The target is an HTH domain-containing protein from Haloarcula.

Target sequence: MTEDRDSEGGRPREYDENDVLMALRDLDDGSGVRTGEVAERVGCSTRTALRRLSSLEEDGEVESVKVTERMKLWSVIGE

Starting minibinder sequence: SEAERNRARFIAMFRALYKRLQQIRRARPPKREARRRYRRVVREILREARRFFEAKGIPEDTRREVEEGMRRILEMFLRLLDAQ

Co-folded model of the target and the binder:
Amino acid sequence: MTEDRDSEGGRPREYDENDVLMALRDLDDGSGVRTGEVAERVGCSTRTALRRLSSLEEDGEVESVKVTERMKLWSVIGE
Amino acid sequence: SEAERNRARFIAMFRALYKRLQQIRRARPPKREARRRYRRVVREILREARRFFEAKGIPEDTRREVEEGMRRILEMFLRLLDAQ
């Protein structure tokens, strides 16, 4: 048995976006989620999390409000 | 530090506002009632924030930024409501 999961780990940027979306869903308790919280859960940089969240927002999957210059709160759209 | 504690307090207020508005939205009241309840919650939290500003001597720039953040949260929820 090999742990080289090329097919699983070979998922490109869409899989990374899905990881971010799932992390946001898990973290969202109704009070909104900060970008850094998503980054910590996924295990990526805050900049990477922001890029993915912004892409998801452009796609209509998530929504944000810029509360201050340095703070956005994110939530999943729908449901 | 005191500055860090103040920032943490403002973050908590934003998240509390967000959560209370989300609870109202999820209860799905009629649109007129939802708008009224949203505005009431914002007024209550703004009142609390202003008392905190006075007690801690928060600079005017920061007060304006916090109040704008609360207004932006309200505006997002009103926009979501109007899209229903």

All structures and effects on binding described here are computed predictions, and none comes from a laboratory measurement.

## Trial 1: position 45

The isoleucine 45 to lysine variant is built from the starting binder, our first working design, and is predicted to bind neither more strongly nor more weakly. Position 45 lies in the binder's second helix, where neither side chain keeps in touch with the target. That probably explains why so large a change in chemistry matters so little. Binder Ile11 loses its contact with target Arg34, at no apparent cost. The mutation is not kept.

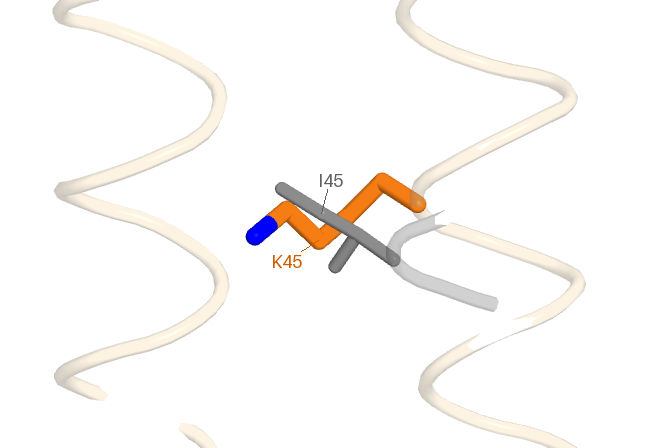
Isoleucine 45 to lysine, with no target residue near enough to draw; close-ups show the old side chain in gray, the new one in orange and target residues in blue. Throughout, dashed lines are the polar contacts of just the one model drawn; the text goes by what most predictions agree on, which may be fewer bonds.

## Trial 2: position 19

Given lysine 19 to isoleucine, predicted binding drops sharply. Both side chains, in the binder's first helix, lie against Gly30 and Ser31 in a target loop, so the direct contacts do not explain the loss. The loop also carries Asp28 and Asp29, and a flexible, positive lysine may suit those acidic surroundings better than a branched hydrocarbon. Binder Arg15 also ends up near the like charge of target Arg34. Lys19 stays.

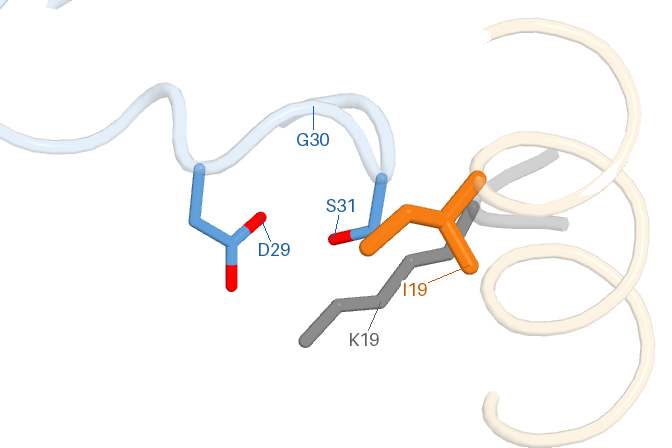
Lysine 19 to isoleucine, beside target Asp29, Gly30 and Ser31.

## Trial 3: position 82

The modeled complex suggests that aspartate 82 to glutamate tightens binding. This position is near the end of the binder's third helix, and neither residue has a lasting contact with the target, so the interface offers no explanation. Glutamate keeps the negative charge and is generally more comfortable in a helix, so it might steady the binder's own fold. The Glu82 variant becomes the working design.

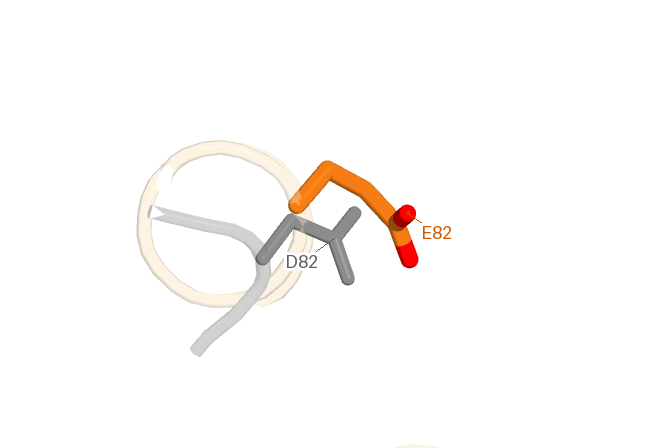
Aspartate 82 to glutamate, with no target residue within drawing distance.

## Trial 4: position 15

With arginine 15 to tyrosine, predicted binding weakens greatly. From the first helix, Arg15 donates hydrogen bonds to target Ser31 and the backbone of Gly32, forms a salt bridge with Glu37 and leans on Leu73. Tyrosine gives up those polar links. It rests against target Ser31, Met71 and Leu73 and hydrogen bonds to Arg34, while binder Gln22 reaches target Gly30.

The new contacts evidently do not compensate. A likely reason is that a rigid ring cannot present a donor to the loop backbone as a slender, flexible side chain can. The working design keeps Arg15.

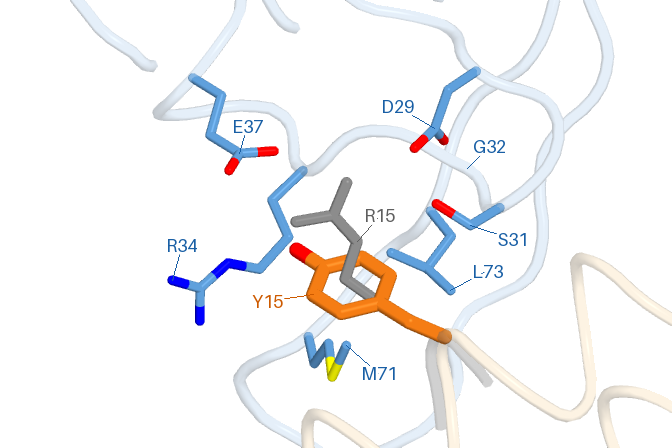
Arginine 15 to tyrosine, among target Ser31, Gly32, Arg34, Glu37, Met71 and Leu73.

## Trial 5: position 72

Made from the working design, the arginine 72 to lysine variant is predicted to be a much weaker binder. Arg72, in the third helix, hydrogen bonds to the backbone of target Lys66, whereas lysine only grazes the strand from Val65 to Val67. The charge is unchanged, which suggests that arginine's reach and broad guanidinium group are what count.

The first helix is affected too: binder Phe14 leaves target Met71, and binder Arg15 leaves target Leu73 and nears Arg34. New contacts, including a salt bridge from binder Arg26 to target Asp28, do not rescue the variant, and it is dropped.

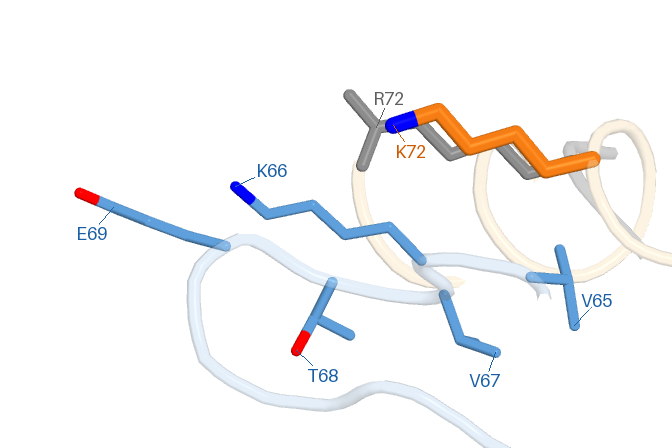
Arginine 72 to lysine, along target residues Val65 to Glu69.

## Trial 6: position 65

Computed binding falls steeply given glutamate 65 to arginine. Glu65, in the third helix, sits against target Thr68, and in the starting complex it also hydrogen bonds to the backbone of Glu69. Arginine finds no stable partner. In addition, binder Phe14 loses target Thr68, and binder Arg15 loses its hydrogen bonds to target Ser31 and Gly32. Glutamate may help seat this end of the binder, so that removing it disturbs both contacting helices. Glu65 is retained.

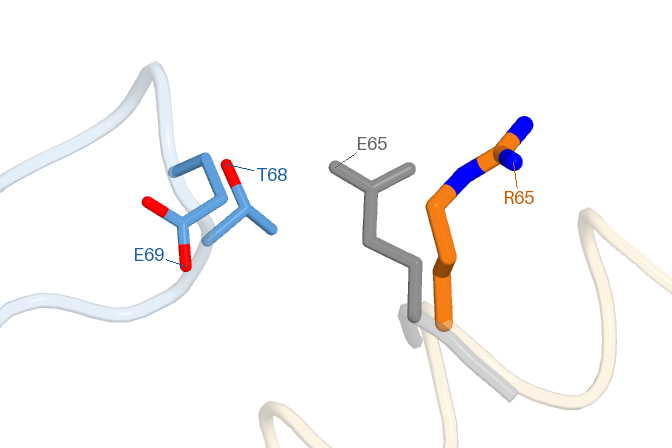
Glutamate 65 to arginine, next to target Thr68 and Glu69.

## Trial 7: position 11

The model suggests that isoleucine 11 to valine loosens binding relative to the working design. Both residues reach from the first helix to target Arg34 and Met71, but valine is one carbon smaller and probably covers that surface less fully. Nearby, binder Arg15 loses its contact with target Leu73. Touching the same partners does not guarantee an equally good fit. Ile11 remains.

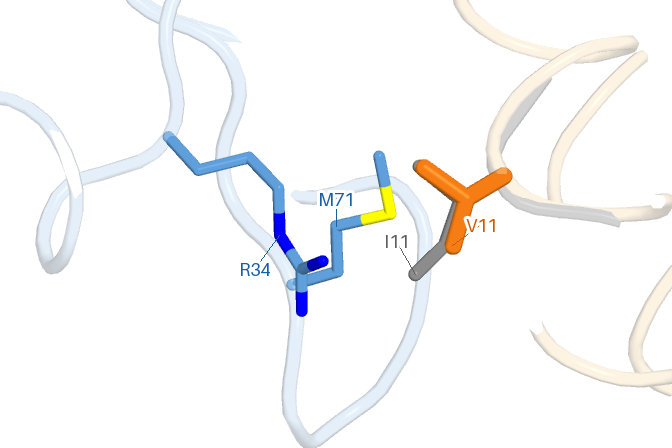
Isoleucine 11 to valine, facing target Arg34 and Met71.

## Trial 8: position 73

With isoleucine 73 to arginine, binding is predicted to weaken severely. Ile73, in the third helix, nestles against Val65 and Val67 on a target strand. The arginine variant cannot be placed on the target with any certainty, so its contacts are unknown. The probable cause is a long, charged side chain forced onto a nonpolar patch, where it would shed water without gaining a partner. The mutation is discarded.

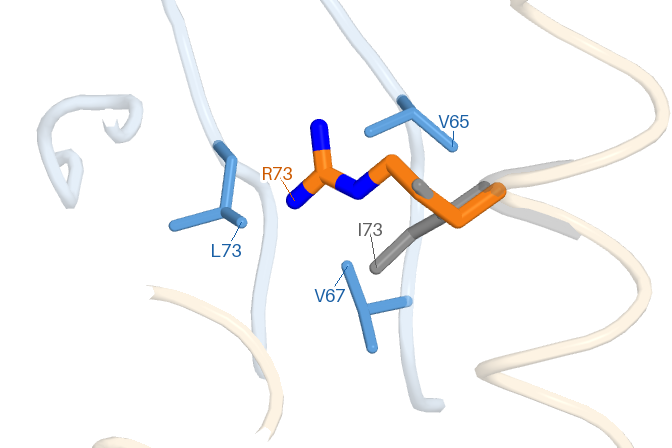
Isoleucine 73 to arginine, with the variant superimposed on the earlier design's pose, near target Val65, Val67 and Leu73.

## Trial 9: position 65

The glutamate 65 to alanine variant of the working design is, by prediction, a far weaker binder. Like arginine in trial 6, alanine fails to keep the contact with target Thr68, and here binder Arg15 also slips off target Leu73. Alanine is small and neutral, so added bulk or positive charge cannot account for both losses. The simpler inference is that glutamate itself contributes something that both replacements lack. Glu65 stays.

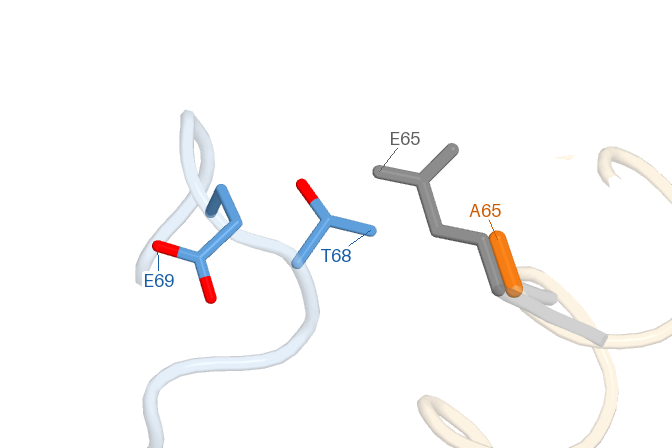
Glutamate 65 to alanine, near target Thr68 and Glu69.

## Trial 10: position 69

Given glycine 69 to valine, modeled binding drops by a wide margin. Gly69, in the third helix, only brushes target Val67, while valine makes a real contact with it. The neighbors pay for this: binder Phe14 loses target Thr68 and Met71, and binder Ile11 shifts from target Arg34 to Thr68. Binder Arg15 also nears target Arg34, and binder Arg26 pairs with target Asp28.

The rearrangement suggests that valine acts as a wedge where glycine lets the helix lie close. The working design keeps Gly69.

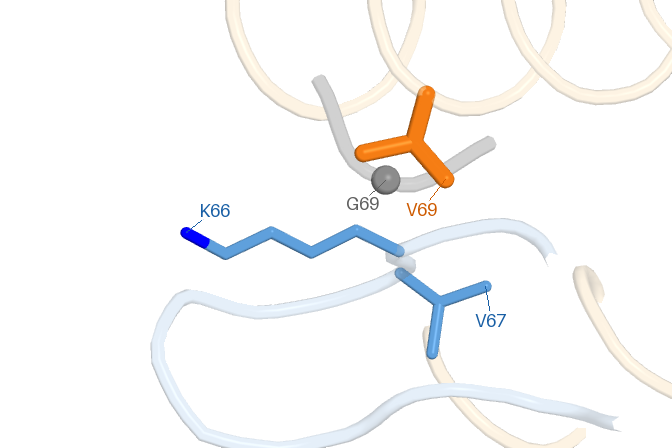
Glycine 69 to valine, opposite target Lys66 and Val67.

## Trial 11: position 76

The modeled complex indicates that methionine 76 to phenylalanine strengthens binding. In the working design, Met76 in the third helix touches only target Val65. Phenylalanine spreads across Glu63, Ser64 and Val65, although binder Ile73 gives up its own contact with target Val65. There appears to be room here for a broad, flat ring, which can cover more of the strand and has less flexibility to lose on binding. Phe76 joins Glu82 in the new working design.

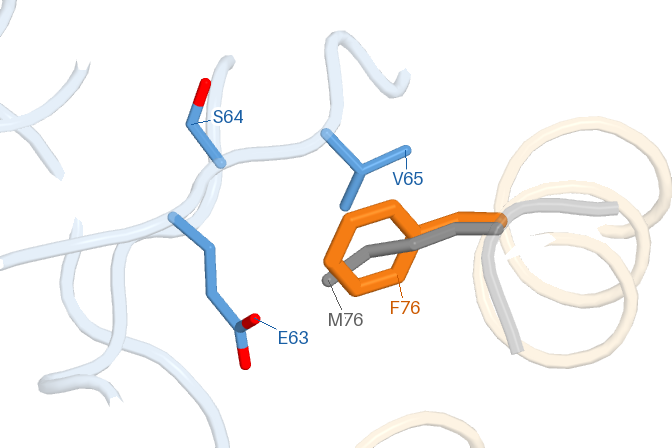
Methionine 76 to phenylalanine, over target Glu63, Ser64 and Val65.

## Trial 12: position 76

With phenylalanine 76 to alanine, predicted binding weakens. Alanine still reaches target Val65 but leaves Glu63 and Ser64 uncovered, and binder Tyr18 loses its contact with target Gly30. Read alongside trial 11, this supports the idea that the position rewards a side chain large enough to extend along the strand. Phe76 is kept.

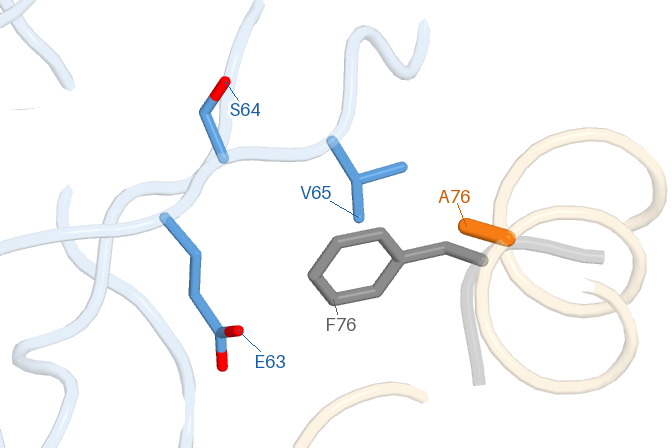
Phenylalanine 76 to alanine, beside target Glu63, Ser64 and Val65.

## Trial 13: position 80

Built on the working design, the leucine 80 to histidine variant is expected to bind about as well. Leu80, a turn beyond Phe76 in the third helix, just skims target Glu63, and histidine forms a hydrogen bond with it. At the rim of an interface, such a bond probably replaces similar ones to water and brings little net gain. The mutation is not carried forward.

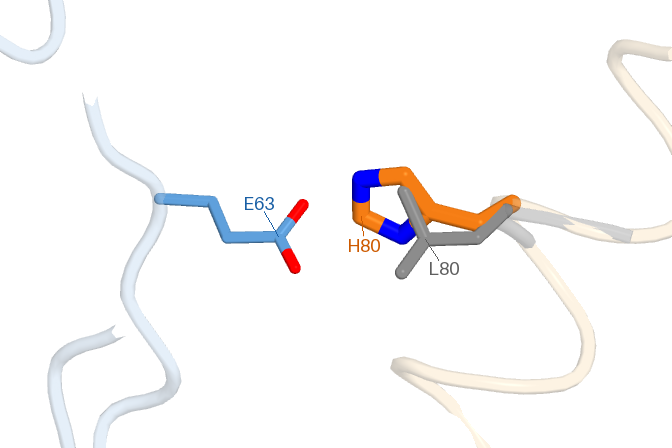
Leucine 80 to histidine, next to target Glu63.

## Trial 14: position 14

Predicted binding drops heavily given phenylalanine 14 to arginine. The ring of Phe14, in the first helix, lies across target Val67, Thr68 and Met71. Arginine retains only Val67, and neighboring binder Arg15 loses its hydrogen bond to target Ser31. This largely nonpolar surface seems to need a broad hydrophobic partner, and a narrow chain with a charged tip is a poor match. Phe14 remains.

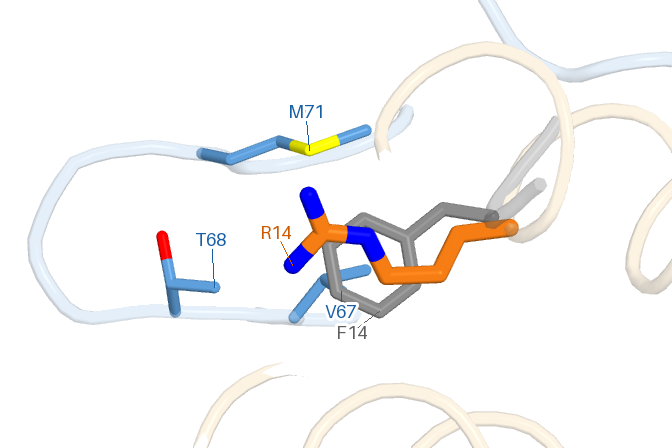
Phenylalanine 14 to arginine, against target Val67, Thr68 and Met71.

## Trial 15: position 26

In the modeled complex, arginine 26 to glutamine leaves binding essentially unchanged. Arg26, in the first helix, rests against Glu79, the target's last residue, and hydrogen bonds to its backbone. Glutamine makes no persistent contact. Chain ends are often mobile and exposed to water, which may be why this link is worth so little. The working design is unchanged.

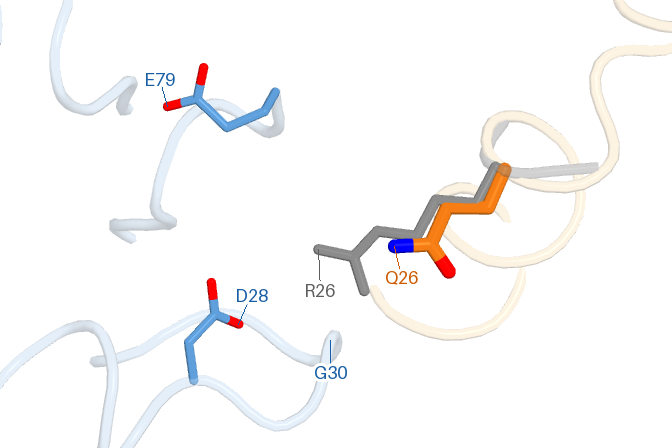
Arginine 26 to glutamine, with target Asp28, Gly30 and Glu79.

## Trial 16: position 14

With phenylalanine 14 to valine, computed binding weakens. Like arginine in trial 14, valine keeps target Val67 and loses Thr68 and Met71, yet the predicted penalty is smaller. Together the variants suggest separate costs: both leave part of the patch uncovered, and arginine also brings a charge to it. Phe14 again stays.

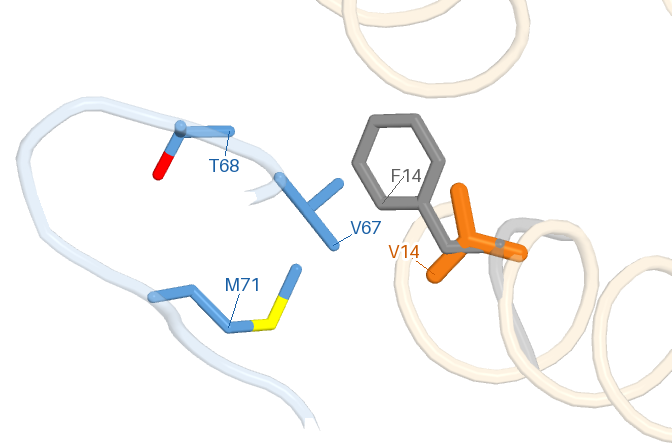
Phenylalanine 14 to valine, facing target Val67, Thr68 and Met71.

## Trial 17: position 15

The arginine 15 to glutamine variant is predicted to be neither stronger nor weaker than the working design. Glutamine loses the hydrogen bond to target Ser31 and the salt bridge with Glu37, but keeps the bond to the Gly32 backbone and touches Leu73. It also removes a positive charge from beside target Arg34, and binder Lys19 gains a salt bridge with target Asp29.

These changes may roughly cancel. The Glu37 salt bridge thus looks dispensable, and the Gly32 bond, which tyrosine lost in trial 4, may matter more. The mutation is not adopted.

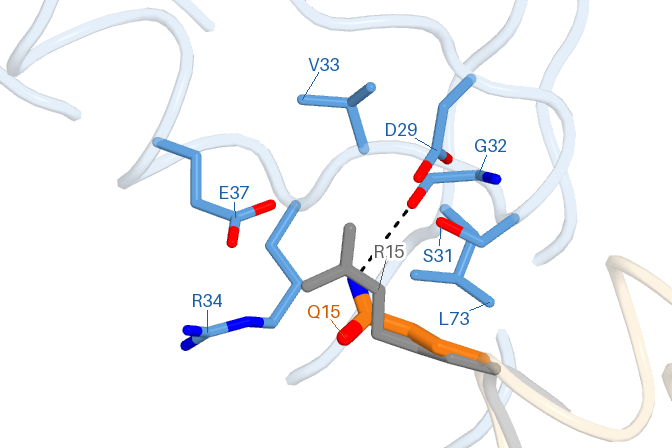
Arginine 15 to glutamine, among target Asp29, Ser31, Gly32, Arg34, Glu37 and Leu73.

## The final design

The best design overall carries aspartate 82 to glutamate and methionine 76 to phenylalanine. It is predicted to bind far better than the starting binder, with a confidently modeled interface.

Final sequence: SEAERNRARFIAMFRALYKRLQQIRRARPPKREARRRYRRVVREILREARRFFEAKGIPEDTRREVEEGMRRILEFFLRLLEAQ

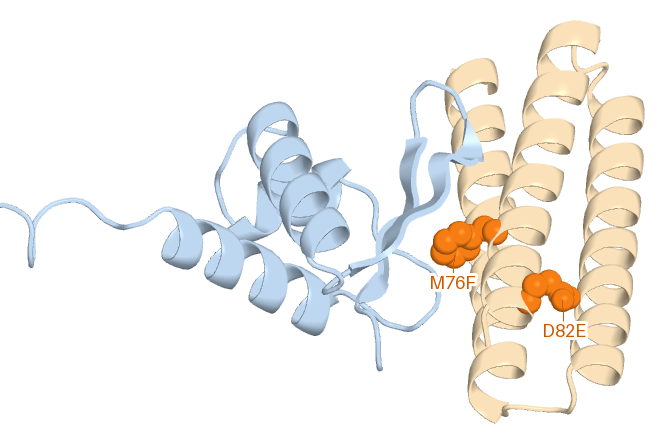
The whole final complex, with the target in pale blue, the binder in pale orange and the side chains that differ from the start as orange spheres.

## What this target wants

The predictions favor a binder whose first and third helices cover the target's strands with well-fitted hydrophobic side chains. That means isoleucine at binder position 11 against target Arg34 and Met71, phenylalanine at 14 across Val67, Thr68 and Met71, isoleucine at 73 on Val67, and phenylalanine at 76 along Glu63 to Val65. Glycine at 69 appears to leave the room needed for this close approach.

Around that core, they favor a flexible hydrogen bond donor, arginine or glutamine, at binder position 15 for the target's Gly32 backbone. They also favor lysine at 19 by the acidic loop, glutamate at 65 by target Thr68, and arginine at 72, which bonds to the target's Lys66 backbone in earlier models and lies on Val67 in the final one. Binder Tyr18 spans the loop and strands and hydrogen bonds to target Ser75, and binder Arg25 pairs with target Glu63, but neither was varied. Away from the interface, glutamate is preferred to aspartate at 82.

The changes to avoid, on these predictions, are arginine at binder positions 14 or 73, smaller side chains at 11, 14 or 76, added bulk at 69, tyrosine at 15, and replacement of Lys19, Glu65 or Arg72. Binder positions 26, 45 and 80 tolerate the substitutions tried, and gaining or losing a hydrogen bond at the rim makes little predicted difference.